This review covers a nanobody designed against the YCII-related domain-containing protein from Parvularcula. The site posed a mixed chemical problem. Helices offered a greasy patch around Leu70 and Ile76, but ringed it with charge: Arg17, Arg63, Asp67 and Lys71. Beside them ran a strand, Ala82 to Ile86, with exposed backbone and two acids, Glu83 and Glu85. A binder had to fill the patch, answer charges of both signs and pair with the strand.

Target sequence: MPNFLLIGRDHKGKPERRAGAREAHLALAERLYAEGTLLHAGALLDEEGGMAGSVVLYRAESRETLDALLKDEPYIKANVWAEVEITEYRAAPFLTD

Starting nanobody: QVQLVESGGGLVQAGGSLRLSCAASGRTFSDYSMAWFRQAPGKEREFVAAVLGDILAFYADSVKGRFTISRDNAKNTVFLQMNSLKPEDTAVYYCAAQDSKRSSLRPGSFDYWGQGTQVTVSS

Predicted starting complex, target first:
Amino acid sequence: MPNFLLIGRDHKGKPERRAGAREAHLALAERLYAEGTLLHAGALLDEEGGMAGSVVLYRAESRETLDALLKDEPYIKANVWAEVEITEYRAAPFLTD
Amino acid sequence: QVQLVESGGGLVQAGGSLRLSCAASGRTFSDYSMAWFRQAPGKEREFVAAVLGDILAFYADSVKGRFTISRDNAKNTVFLQMNSLKPEDTAVYYCAAQDSKRSSLRPGSFDYWGQGTQVTVSS
């Protein structure tokens, strides 16, 4: 099953958007993790240690399946990310089960 | 290969609306993520809106709430509905396409570009 890497980088000077959407974002992320759809997630940090971006690794049957899941993503709905990249990902062989 | 042709630009008064269209020629339009960029005189080309894959819409802060991107895969067309236009929206608007499997909002990630359509918003 394909893996997809999402990298999002926040709008400068708008920390309230992430803060306001974070509870819903984590709730979705926990549900996807329990289902085996989200494999890893973390915040990118700025120089002061504040959250300024996201890295999320997904497992989905296709890009279409991933896009449907992301339709509900609170950080997209709240326009948290100024930059977004989504690409297919393959783990190094020793990191796969 | 895809060729992109924009249309729907023109002159409009502030507060007005325009709808831009971008017709794509090529076999599998649904394999592409689509975006609109714009460039005002003396400024760098800037991101306006994108639909990554079929359904994920992203917007620049300056246009969110006023502009809506949409696509019609049966007609091989992406649209930009522009409402509440401001003089600052005056620019040449470009349609762009990239492979949906590797999607990014950066202009350098887009392989195909239209020639642009002028939008002029008078005060």
């Amino acid at each position: 099953m394909p893996n997809f890497l999402l990298i999002g980088r926040d709008h400068k000077g708008k920390p309230e958007r992430r803060a306001g959407a974070r509870e819903a974002h984590l709730a979705l992320a926990e549900r996807l993790y329990a289902e085996g759809t989200l494999l890893h997630a973390g915040a990118l940090l700025d120089e002061e240690g504040g959250m300024a971006g996201s890295v999320v690794l997904y497992r989905a049957e296709s890009r279409e399946t991933l896009d449907a899941l992301l339709k509900d993503e609170p950080y997209i709905k709240a326009n948290v990310w100024a930059e977004v990249e989504i690409t297919e990902y393959r783990a190094a062989p020793f990191l796969t089960d | 290969q895809v060729q992109l042709v924009e249309s729907g630009g023109g002159l409009v008064q502030a507060g007005g609306s325009l709808r831009l269209s971008c017709a794509a020629s090529g076999r599998t339009f649904s394999d592409y993520s689509m975006a609109w960029f714009r460039q005002a005189p003396g400024k760098e080309r800037e991101f306006v809106a994108a639909v990554l894959g079929d359904i994920l819409a992203f917007y620049a802060d300056s246009v969110k709430g006023r502009f809506t991107i949409s696509r019609d895969n049966a007609k091989n067309t992406v649209f930009l509905q522009m409402n509440s236009l401001k003089p600052e929206d005056t620019a040449v608007y470009y349609c762009a396409a990239q492979d949906s499997k590797r999607s990014s909002l950066r202009p350098g990630s887009f392989d195909y570009w239209g020639q642009g359509t002028q939008v002029t918003v008078s005060s």

In the starting design, CDR2 covered the greasy patch with Ile55, Leu56 and Phe58, while CDR3 lay along the strand, with Arg106 forming a salt bridge to the target's Glu85. All structures and outcomes here are a structural model's predictions: plausible, but untested by experiment.

### Lysine 101 to leucine

The first mutation, lysine 101 to leucine in CDR3, scored level with the starting design, which remained the incumbent. Lys101 had only grazed the target's Arg63, Ile86, Thr87 and Glu88. Leu101 packed more firmly on Arg63 and Glu88, while the binder's Asp61 lost its packing on His11. Better packing may have offset the loss of a positive charge near Glu88.

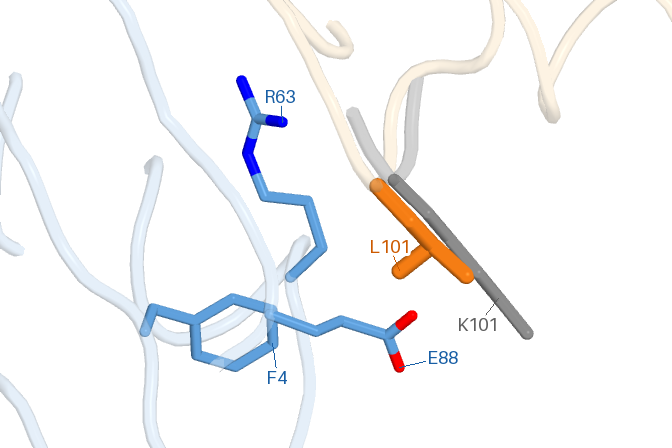
Lysine 101 (gray) to leucine (orange), with the target's Phe4, Arg63 and Glu88 in blue. In every panel, a dashed line is a polar contact in that particular model; some don't hold up in repeat predictions, and the text doesn't count them.

### Leucine 56 to histidine

Leucine 56 to histidine, in CDR2, scored far below the incumbent and was dropped. Leu56 had packed on the target's Asp67 and Leu70. With His56, the model could no longer place the complex reliably, so there were no new contacts to read. A more polar ring was probably a poor replacement for leucine against Leu70.

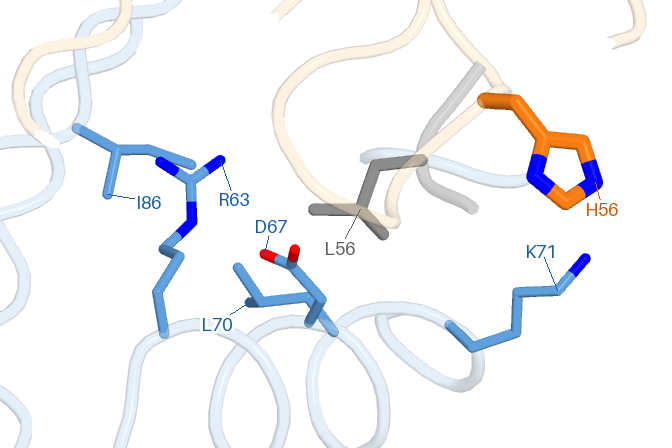
Leucine 56 to histidine, laid onto the earlier pose, near the target's Arg63, Asp67, Leu70, Lys71 and Ile86.

### Aspartate 54 to asparagine

Aspartate 54 to asparagine, also in CDR2, scored above the incumbent and replaced it. Asp54 had sat close to the target's Glu64, negative facing negative. Asn54 made only slight contact with Asp67, so the predicted gain probably came from removing a repulsion rather than from building a new contact.

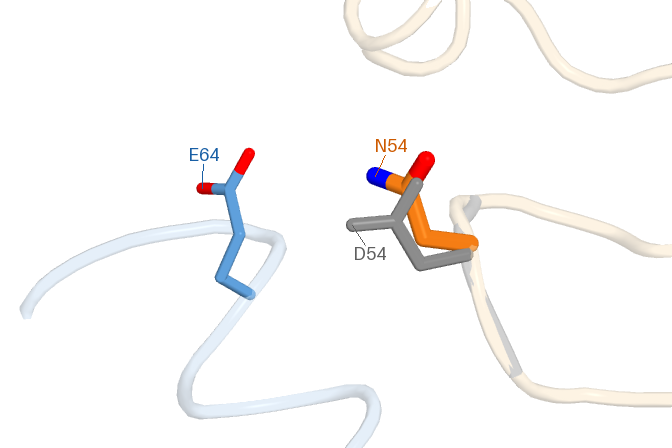
Aspartate 54 to asparagine, beside the target's Glu64.

### Asparagine 54 to glycine, isoleucine 55 to valine, lysine 101 to aspartate

This triple mutant scored far below the incumbent, which stayed in place. Asn54 and Lys101 had touched the target only lightly, but Ile55 had packed on Asp67 and Lys71. The mutant gave no dependable pose. Valine's smaller side chain may have filled the site less well, though the three mutations cannot be separated here.

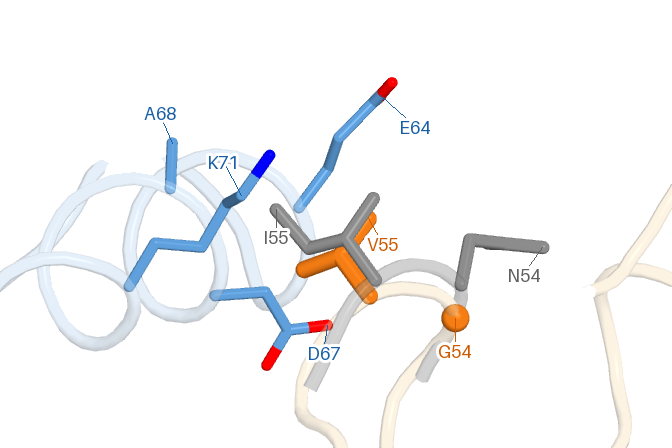
Asparagine 54 to glycine and isoleucine 55 to valine, near the target's Glu64, Asp67, Ala68 and Lys71.

### Leucine 56 to histidine, with asparagine 54 present

The histidine mutation was repeated on the new incumbent and again scored far below it, so leucine was kept. Leu56 now packed on the target's Lys71 as well as Asp67 and Leu70. His56 once more left the model without a trustworthy placement. Relieving the charge clash at position 54 had not made this position more tolerant, which fits a need for a greasy side chain.

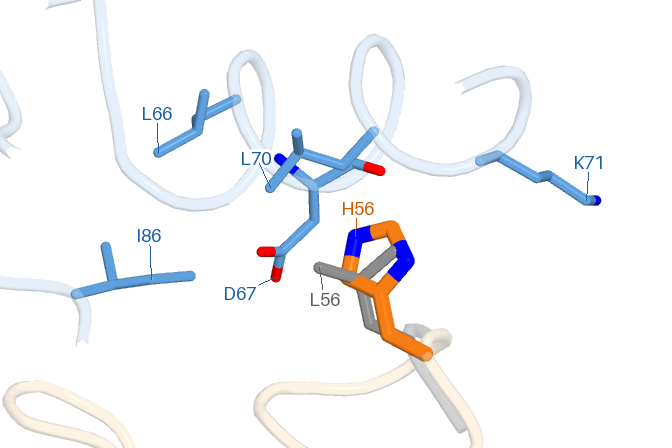
Leucine 56 to histidine in the asparagine 54 background, near the target's Leu66, Asp67, Leu70, Lys71 and Ile86.

### Serine 103 to lysine

Serine 103 to lysine, in CDR3, scored far below the incumbent and was not kept. Ser103 had hydrogen-bonded to the target's Arg63 and paired backbone to backbone with Ile86. Neither contact could be confirmed for Lys103, because the predicted complex was unreliable. A long, positive side chain was probably unwelcome beside Arg63, which is also positive.

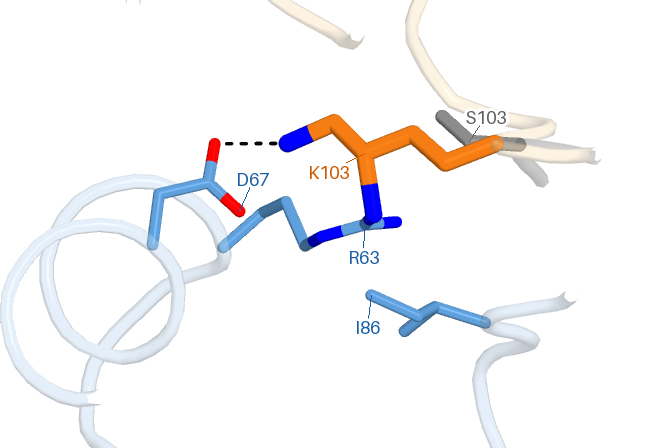
Serine 103 to lysine, near the target's Arg63, Asp67 and Ile86.

### Leucine 52 to phenylalanine, leucine 56 to tyrosine, leucine 105 to phenylalanine

Enlarging three side chains together scored far below the incumbent, which was retained. Contacts alone would not have suggested so large a drop. Phe52 packed on the target's Ile86, where Leu52 had made only glancing contact with Arg63, Asp67 and Val84. Tyr56 hydrogen-bonded to Asp67 and packed on Asp67, Leu70 and Ile76, giving up Lys71. Phe105 packed on Ala82, Glu83 and Val84 but lost leucine's backbone pairing with Val84. That loss may have contributed, but no single mutation can be blamed.

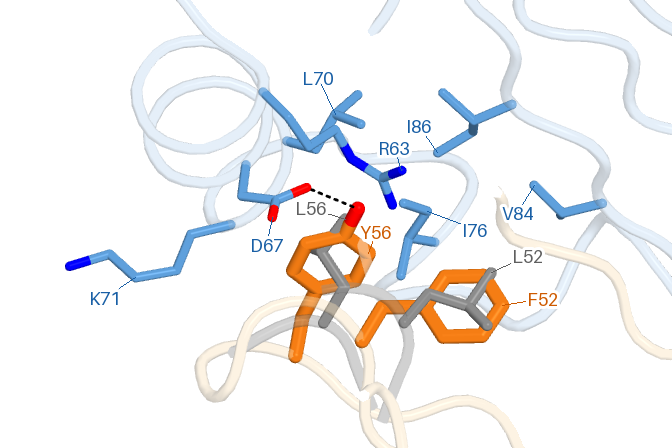
Leucine 52 to phenylalanine and leucine 56 to tyrosine, near the target's Arg63, Asp67, Leu70, Lys71, Ile76, Val84 and Ile86.

### Serine 103 to leucine

Serine 103 to leucine scored below the incumbent, a milder setback than lysine had given, and was set aside. Leu103 lost the hydrogen bond to the target's Arg63, and its backbone pairing moved from Ile86 to Val84. Leu105 in turn lost both its pairing and its packing with Val84. Ile55 gained packing on Ala68, the backbone of Tyr59 a hydrogen bond to Asn79, and the side chain of Lys64 one to the backbone of Lys77, though Lys64 no longer packed on Asn79. Leucine's side chain cannot hydrogen-bond, which probably cost more than these gains returned.

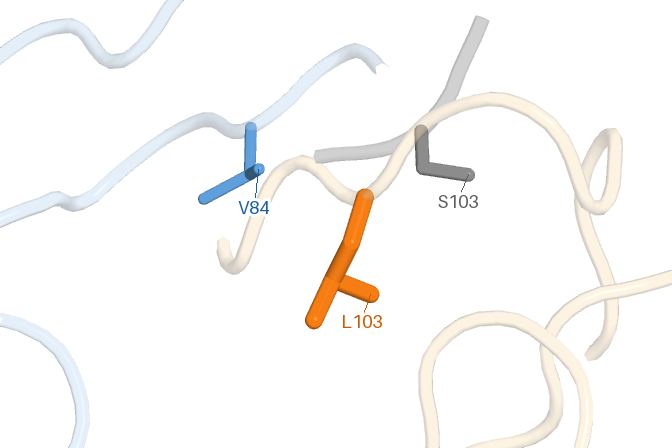
Serine 103 to leucine, with the old binder laid onto the new pose, near the target's Val84.

### Lysine 101 to serine

Lysine 101 to serine was predicted to weaken binding, and the incumbent was unchanged. Ser101 still brushed the target's Ile86, Thr87 and Glu88 but no longer reached Arg63. Unlike leucine, serine brought no new packing to make up for the lost positive charge near Glu88, which may explain the lower score.

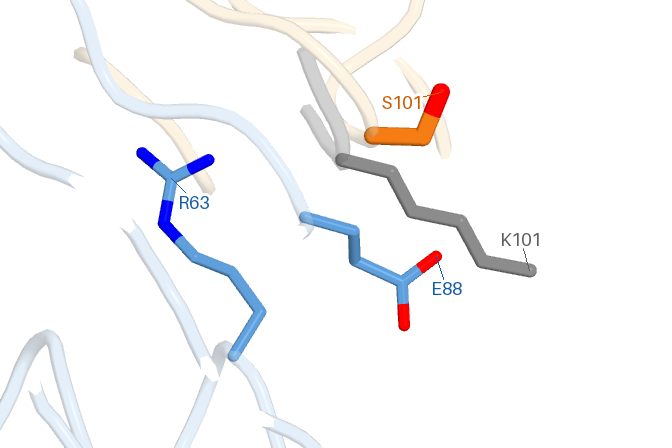
Lysine 101 to serine, near the target's Arg63 and Glu88.

### Leucine 56 to arginine, phenylalanine 58 to valine, serine 100 to aspartate

This triple mutant scored far below the incumbent and was rejected. Leu56 had packed on the target's Asp67, Leu70 and Lys71, Phe58 on Ile76 and Val84, and the backbone of Ser100 had hydrogen-bonded to Arg63. No reliable pose emerged to show what replaced them. The set put a charge into the greasy patch and shrank an aromatic side chain, either of which could plausibly hurt, but their shares are unknown.

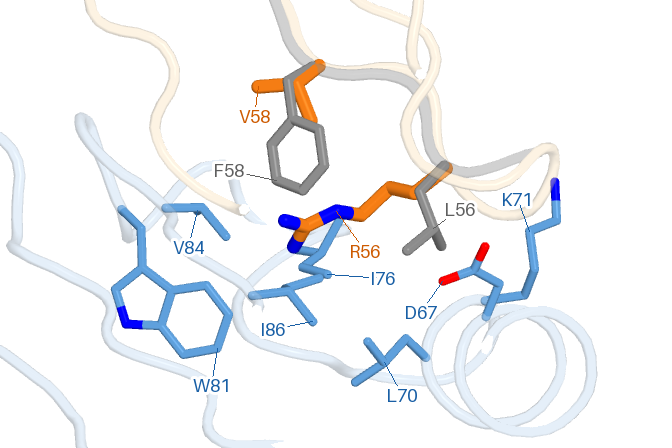
Leucine 56 to arginine and phenylalanine 58 to valine, laid onto the earlier pose, near the target's Asp67, Leu70, Lys71, Ile76, Trp81, Val84 and Ile86.

### Leucine 56 to isoleucine

Even the conservative mutation of leucine 56 to isoleucine scored far below the incumbent, so leucine stayed. Ile56 still packed on the target's Asp67 and Leu70, exchanging Lys71 for Ile76, while Leu105 lost its packing on Val84. These changes are too small to account for the size of the drop. The position seems sensitive to side-chain shape as well as greasiness.

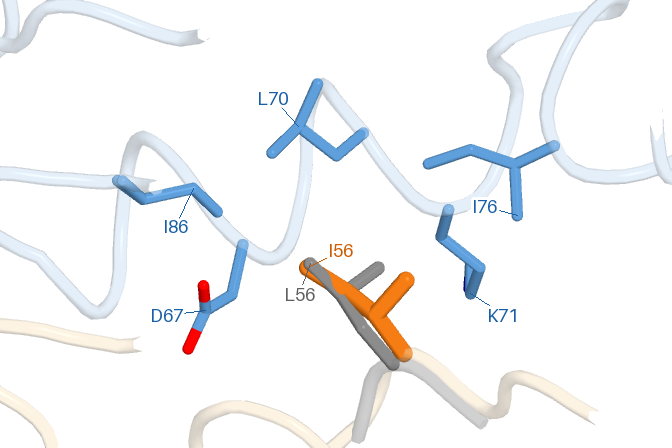
Leucine 56 to isoleucine, near the target's Asp67, Leu70, Lys71, Ile76 and Ile86.

### Glycine 53 to aspartate, lysine 101 to aspartate, serine 103 to proline

This combination scored far below the incumbent and was discarded. Gly53 had lightly touched the target's Arg63 and Asp67, Lys101 had skirted the end of the strand, and Ser103 had held Arg63 and Ile86. The predicted pose was too uncertain to show which contacts survived. Proline may have stiffened CDR3 where it paired with the strand, but the trio does not isolate that effect.

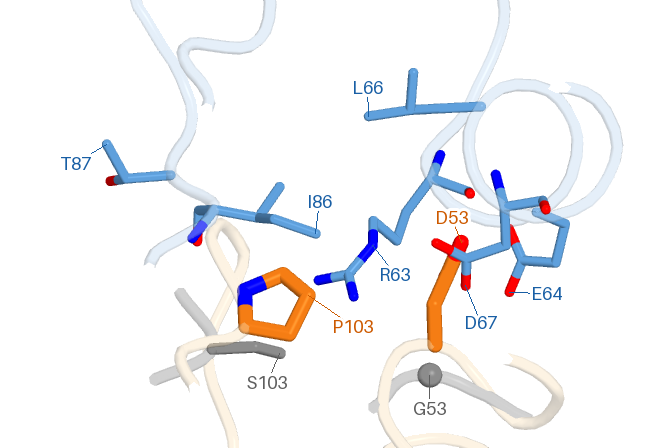
Glycine 53 to aspartate and serine 103 to proline, laid onto the earlier pose, near the target's Arg63, Glu64, Leu66, Asp67, Ile86 and Thr87.

### Lysine 101 to aspartate

On its own, lysine 101 to aspartate scored below the incumbent, though not by the wide margin of the two triple mutants that contained it. The incumbent held. Asp101 kept the same light contacts with the target's Arg63, Ile86, Thr87 and Glu88, and Asp61 gained a hydrogen bond to His11. The likeliest cost was electrostatic: a negative charge now sat near Glu88.

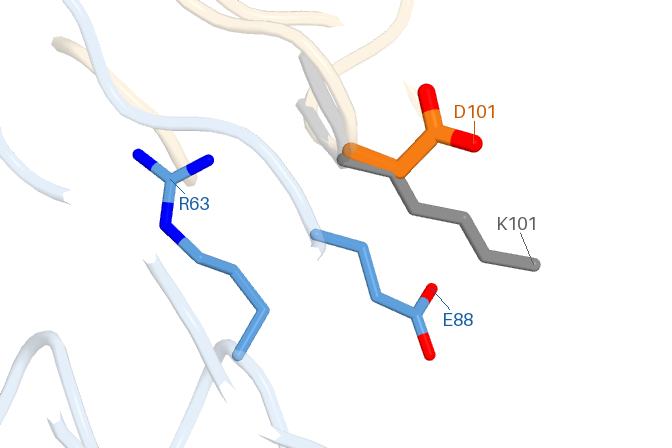
Lysine 101 to aspartate, near the target's Arg63 and Glu88.

### Serine 100 to proline

Serine 100 to proline was predicted to weaken binding and was not carried forward. The backbone of Ser100 had hydrogen-bonded to the target's Arg63, whereas Pro100 made no lasting contact with the target. Proline's rigid ring may also have disturbed the loop.

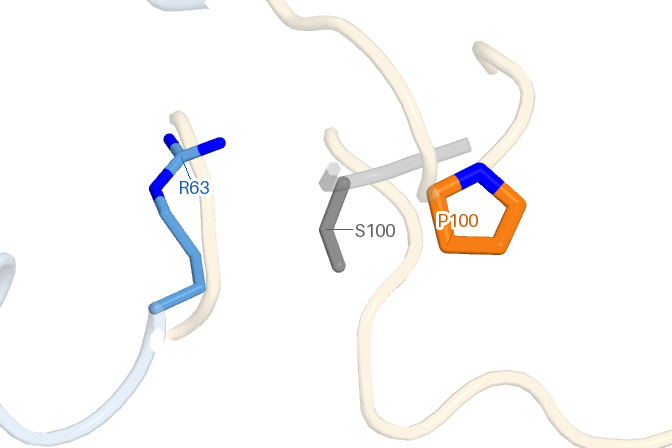
Serine 100 to proline, near the target's Arg63.

### Serine 100 to alanine, lysine 101 to leucine, leucine 105 to glutamine

This triple mutant scored above the incumbent and took its place. CDR3 settled differently along the strand. Gln105 left Glu83 and Val84, hydrogen-bonded to the target's His11 and Asn79, packed on His11 and Ala82, and paired by backbone with Ala82. Leu101 paired with Ile86 and Ser103 with Val84, while Leu52 now packed on Ile86 and the side chain of Lys64 bonded to the backbone of Lys77. In exchange, Ala100 lost the backbone bond to Arg63, Ser103 lost its own bond to Arg63, and Asp61 and Lys64 lost contacts with Asn79. Glutamine's polarity suits His11 and Asn79, but the gain belongs to the set.

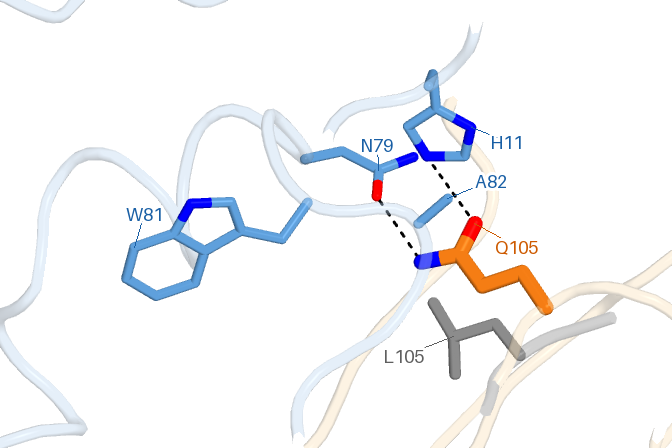
Leucine 105 to glutamine, with the old binder laid onto the new pose, near the target's His11, Asn79, Trp81 and Ala82.

### Leucine 52 to tyrosine

Leucine 52 to tyrosine was predicted to strengthen binding further and became the new incumbent. Leu52 had packed on the target's Val84 and Ile86. Tyr52 kept both, added Arg63 and Glu85, and its side chain hydrogen-bonded to the backbone of Ile86. Gln105 also gained a side-chain bond to the backbone of Trp81, although Leu101 lost its pairing with Ile86. A large aromatic ring with a polar end probably suited this mixed surface.

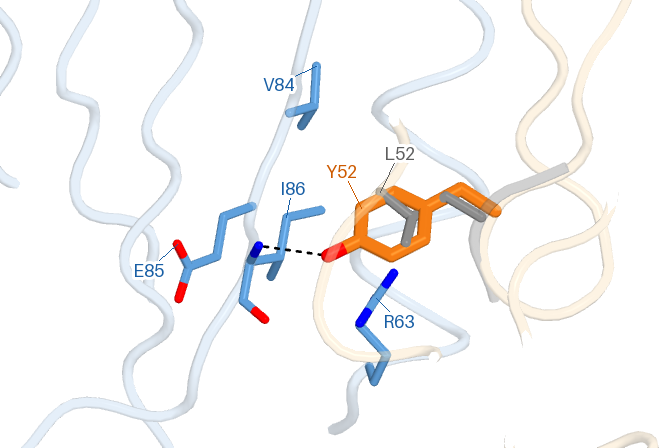
Leucine 52 to tyrosine, near the target's Arg63, Val84, Glu85 and Ile86.

### Serine 104 to proline

Serine 104 to proline, in CDR3, scored far below the incumbent, which was left as it was. Ser104 had packed on the target's Glu83; the mutant yielded no pose that could be trusted. Losing that modest contact hardly explains the size of the drop. Proline's rigidity may have upset the loop.

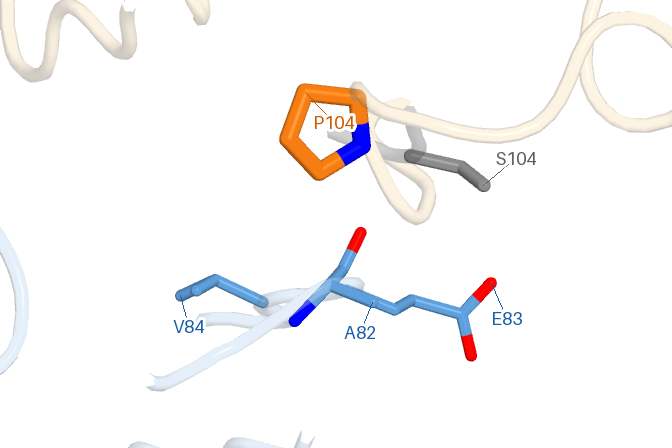
Serine 104 to proline, laid onto the earlier pose, near the target's Ala82, Glu83 and Val84.

### Tyrosine 52 to leucine, arginine 102 to glycine, glutamine 105 to leucine

This mutant scored far below the incumbent and was turned down. It restored leucine at positions 52 and 105 and removed Arg102, which had packed on the target's Glu83 and Glu85 and formed a salt bridge with Glu83. The pose shifted. Leu52 and Gly102 made only faint contacts, and Leu105 returned to Glu83 and Val84. Asp61 and Lys64 regained Asn79, and Leu56 regained Lys71 but lost Ile76; Ile55 lost Ala68, and Lys64 its bond to the backbone of Lys77. Losing a positive charge beside two acids probably hurt, but the three effects remain entangled.

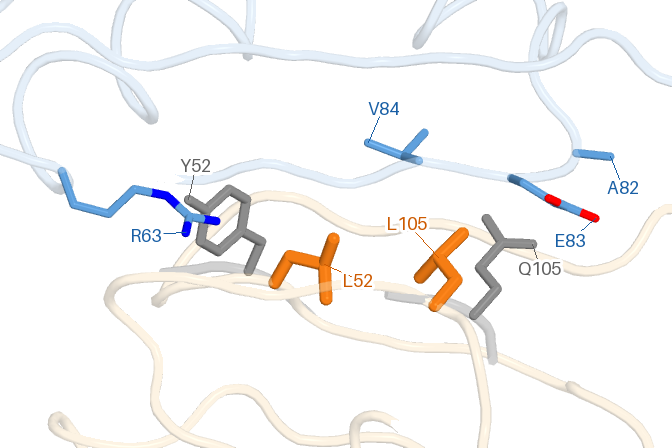
Tyrosine 52 to leucine and glutamine 105 to leucine, with the old binder laid onto the new pose, near the target's Arg63, Ala82, Glu83 and Val84.

### Arginine 106 to tryptophan

Arginine 106 to tryptophan scored far below the incumbent, so arginine was kept. Arg106 had formed a salt bridge with the target's Glu83. Trp106 left the model unable to settle on a pose. An uncharged ring cannot replace that salt bridge, which is the simplest reading of the loss.

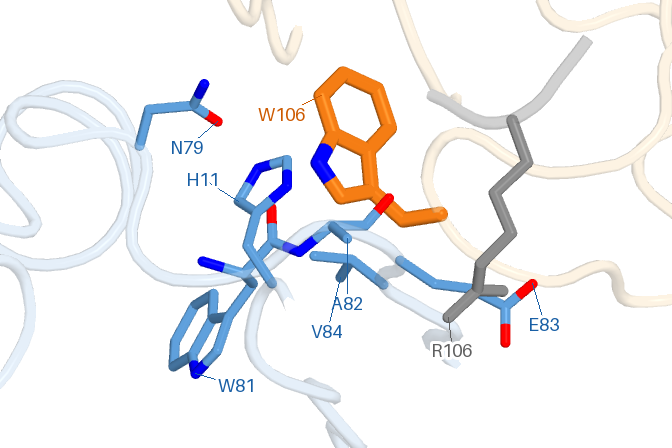
Arginine 106 to tryptophan, laid onto the earlier pose, near the target's His11, Asn79, Trp81, Ala82, Glu83 and Val84.

### The final design

The best design was the leucine 52 to tyrosine mutant, which also carried Asn54, Ala100, Leu101 and Gln105. It scored far above the starting nanobody, and its interface was predicted with confidence.

Final nanobody: QVQLVESGGGLVQAGGSLRLSCAASGRTFSDYSMAWFRQAPGKEREFVAAVYGNILAFYADSVKGRFTISRDNAKNTVFLQMNSLKPEDTAVYYCAAQDALRSSQRPGSFDYWGQGTQVTVSS

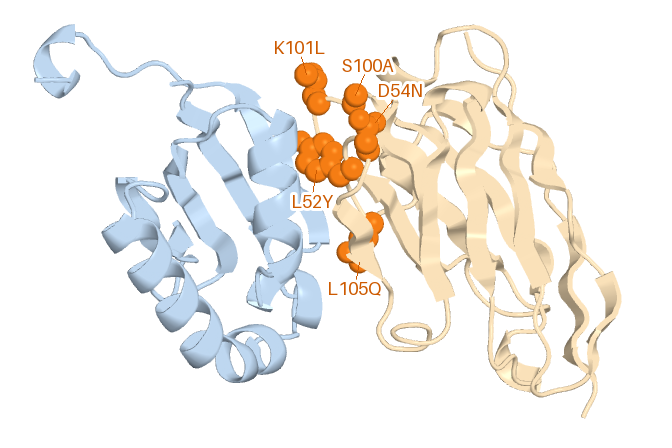
The whole final complex, target pale blue and binder pale orange, with the side chains that differ from the start shown as orange spheres.

### What this target wants from a binder

The predictions favor a greasy CDR2 against the helices. Position 56 was the strictest: leucine was kept throughout, and histidine and isoleucine each failed badly alone. Ile55 and Phe58 packed on the same region, but their replacements were tried only in company, so their importance is inferred from contacts. At position 52, tyrosine was favored over leucine in the final pose, where it reached both the strand and Arg63.

Charge needs matching residue by residue. The predictions favor a neutral side chain at position 54, away from conflict with Glu64, and arginine at 106 to meet Glu83. Arg102 appears to do similar work, though it was never tested alone. At position 101, near Glu88, aspartate and serine scored lower, while lysine and leucine were level in the original pose.

Along the strand, CDR3 seems to need backbone pairing and small or polar side chains. Serine was favored over leucine and lysine at 103, and glutamine at 105 came with the better pose, as part of a set. Proline is best avoided at 100 and 104, and is suspect at 103. Alanine at 100 was acceptable within the set that moved the loop.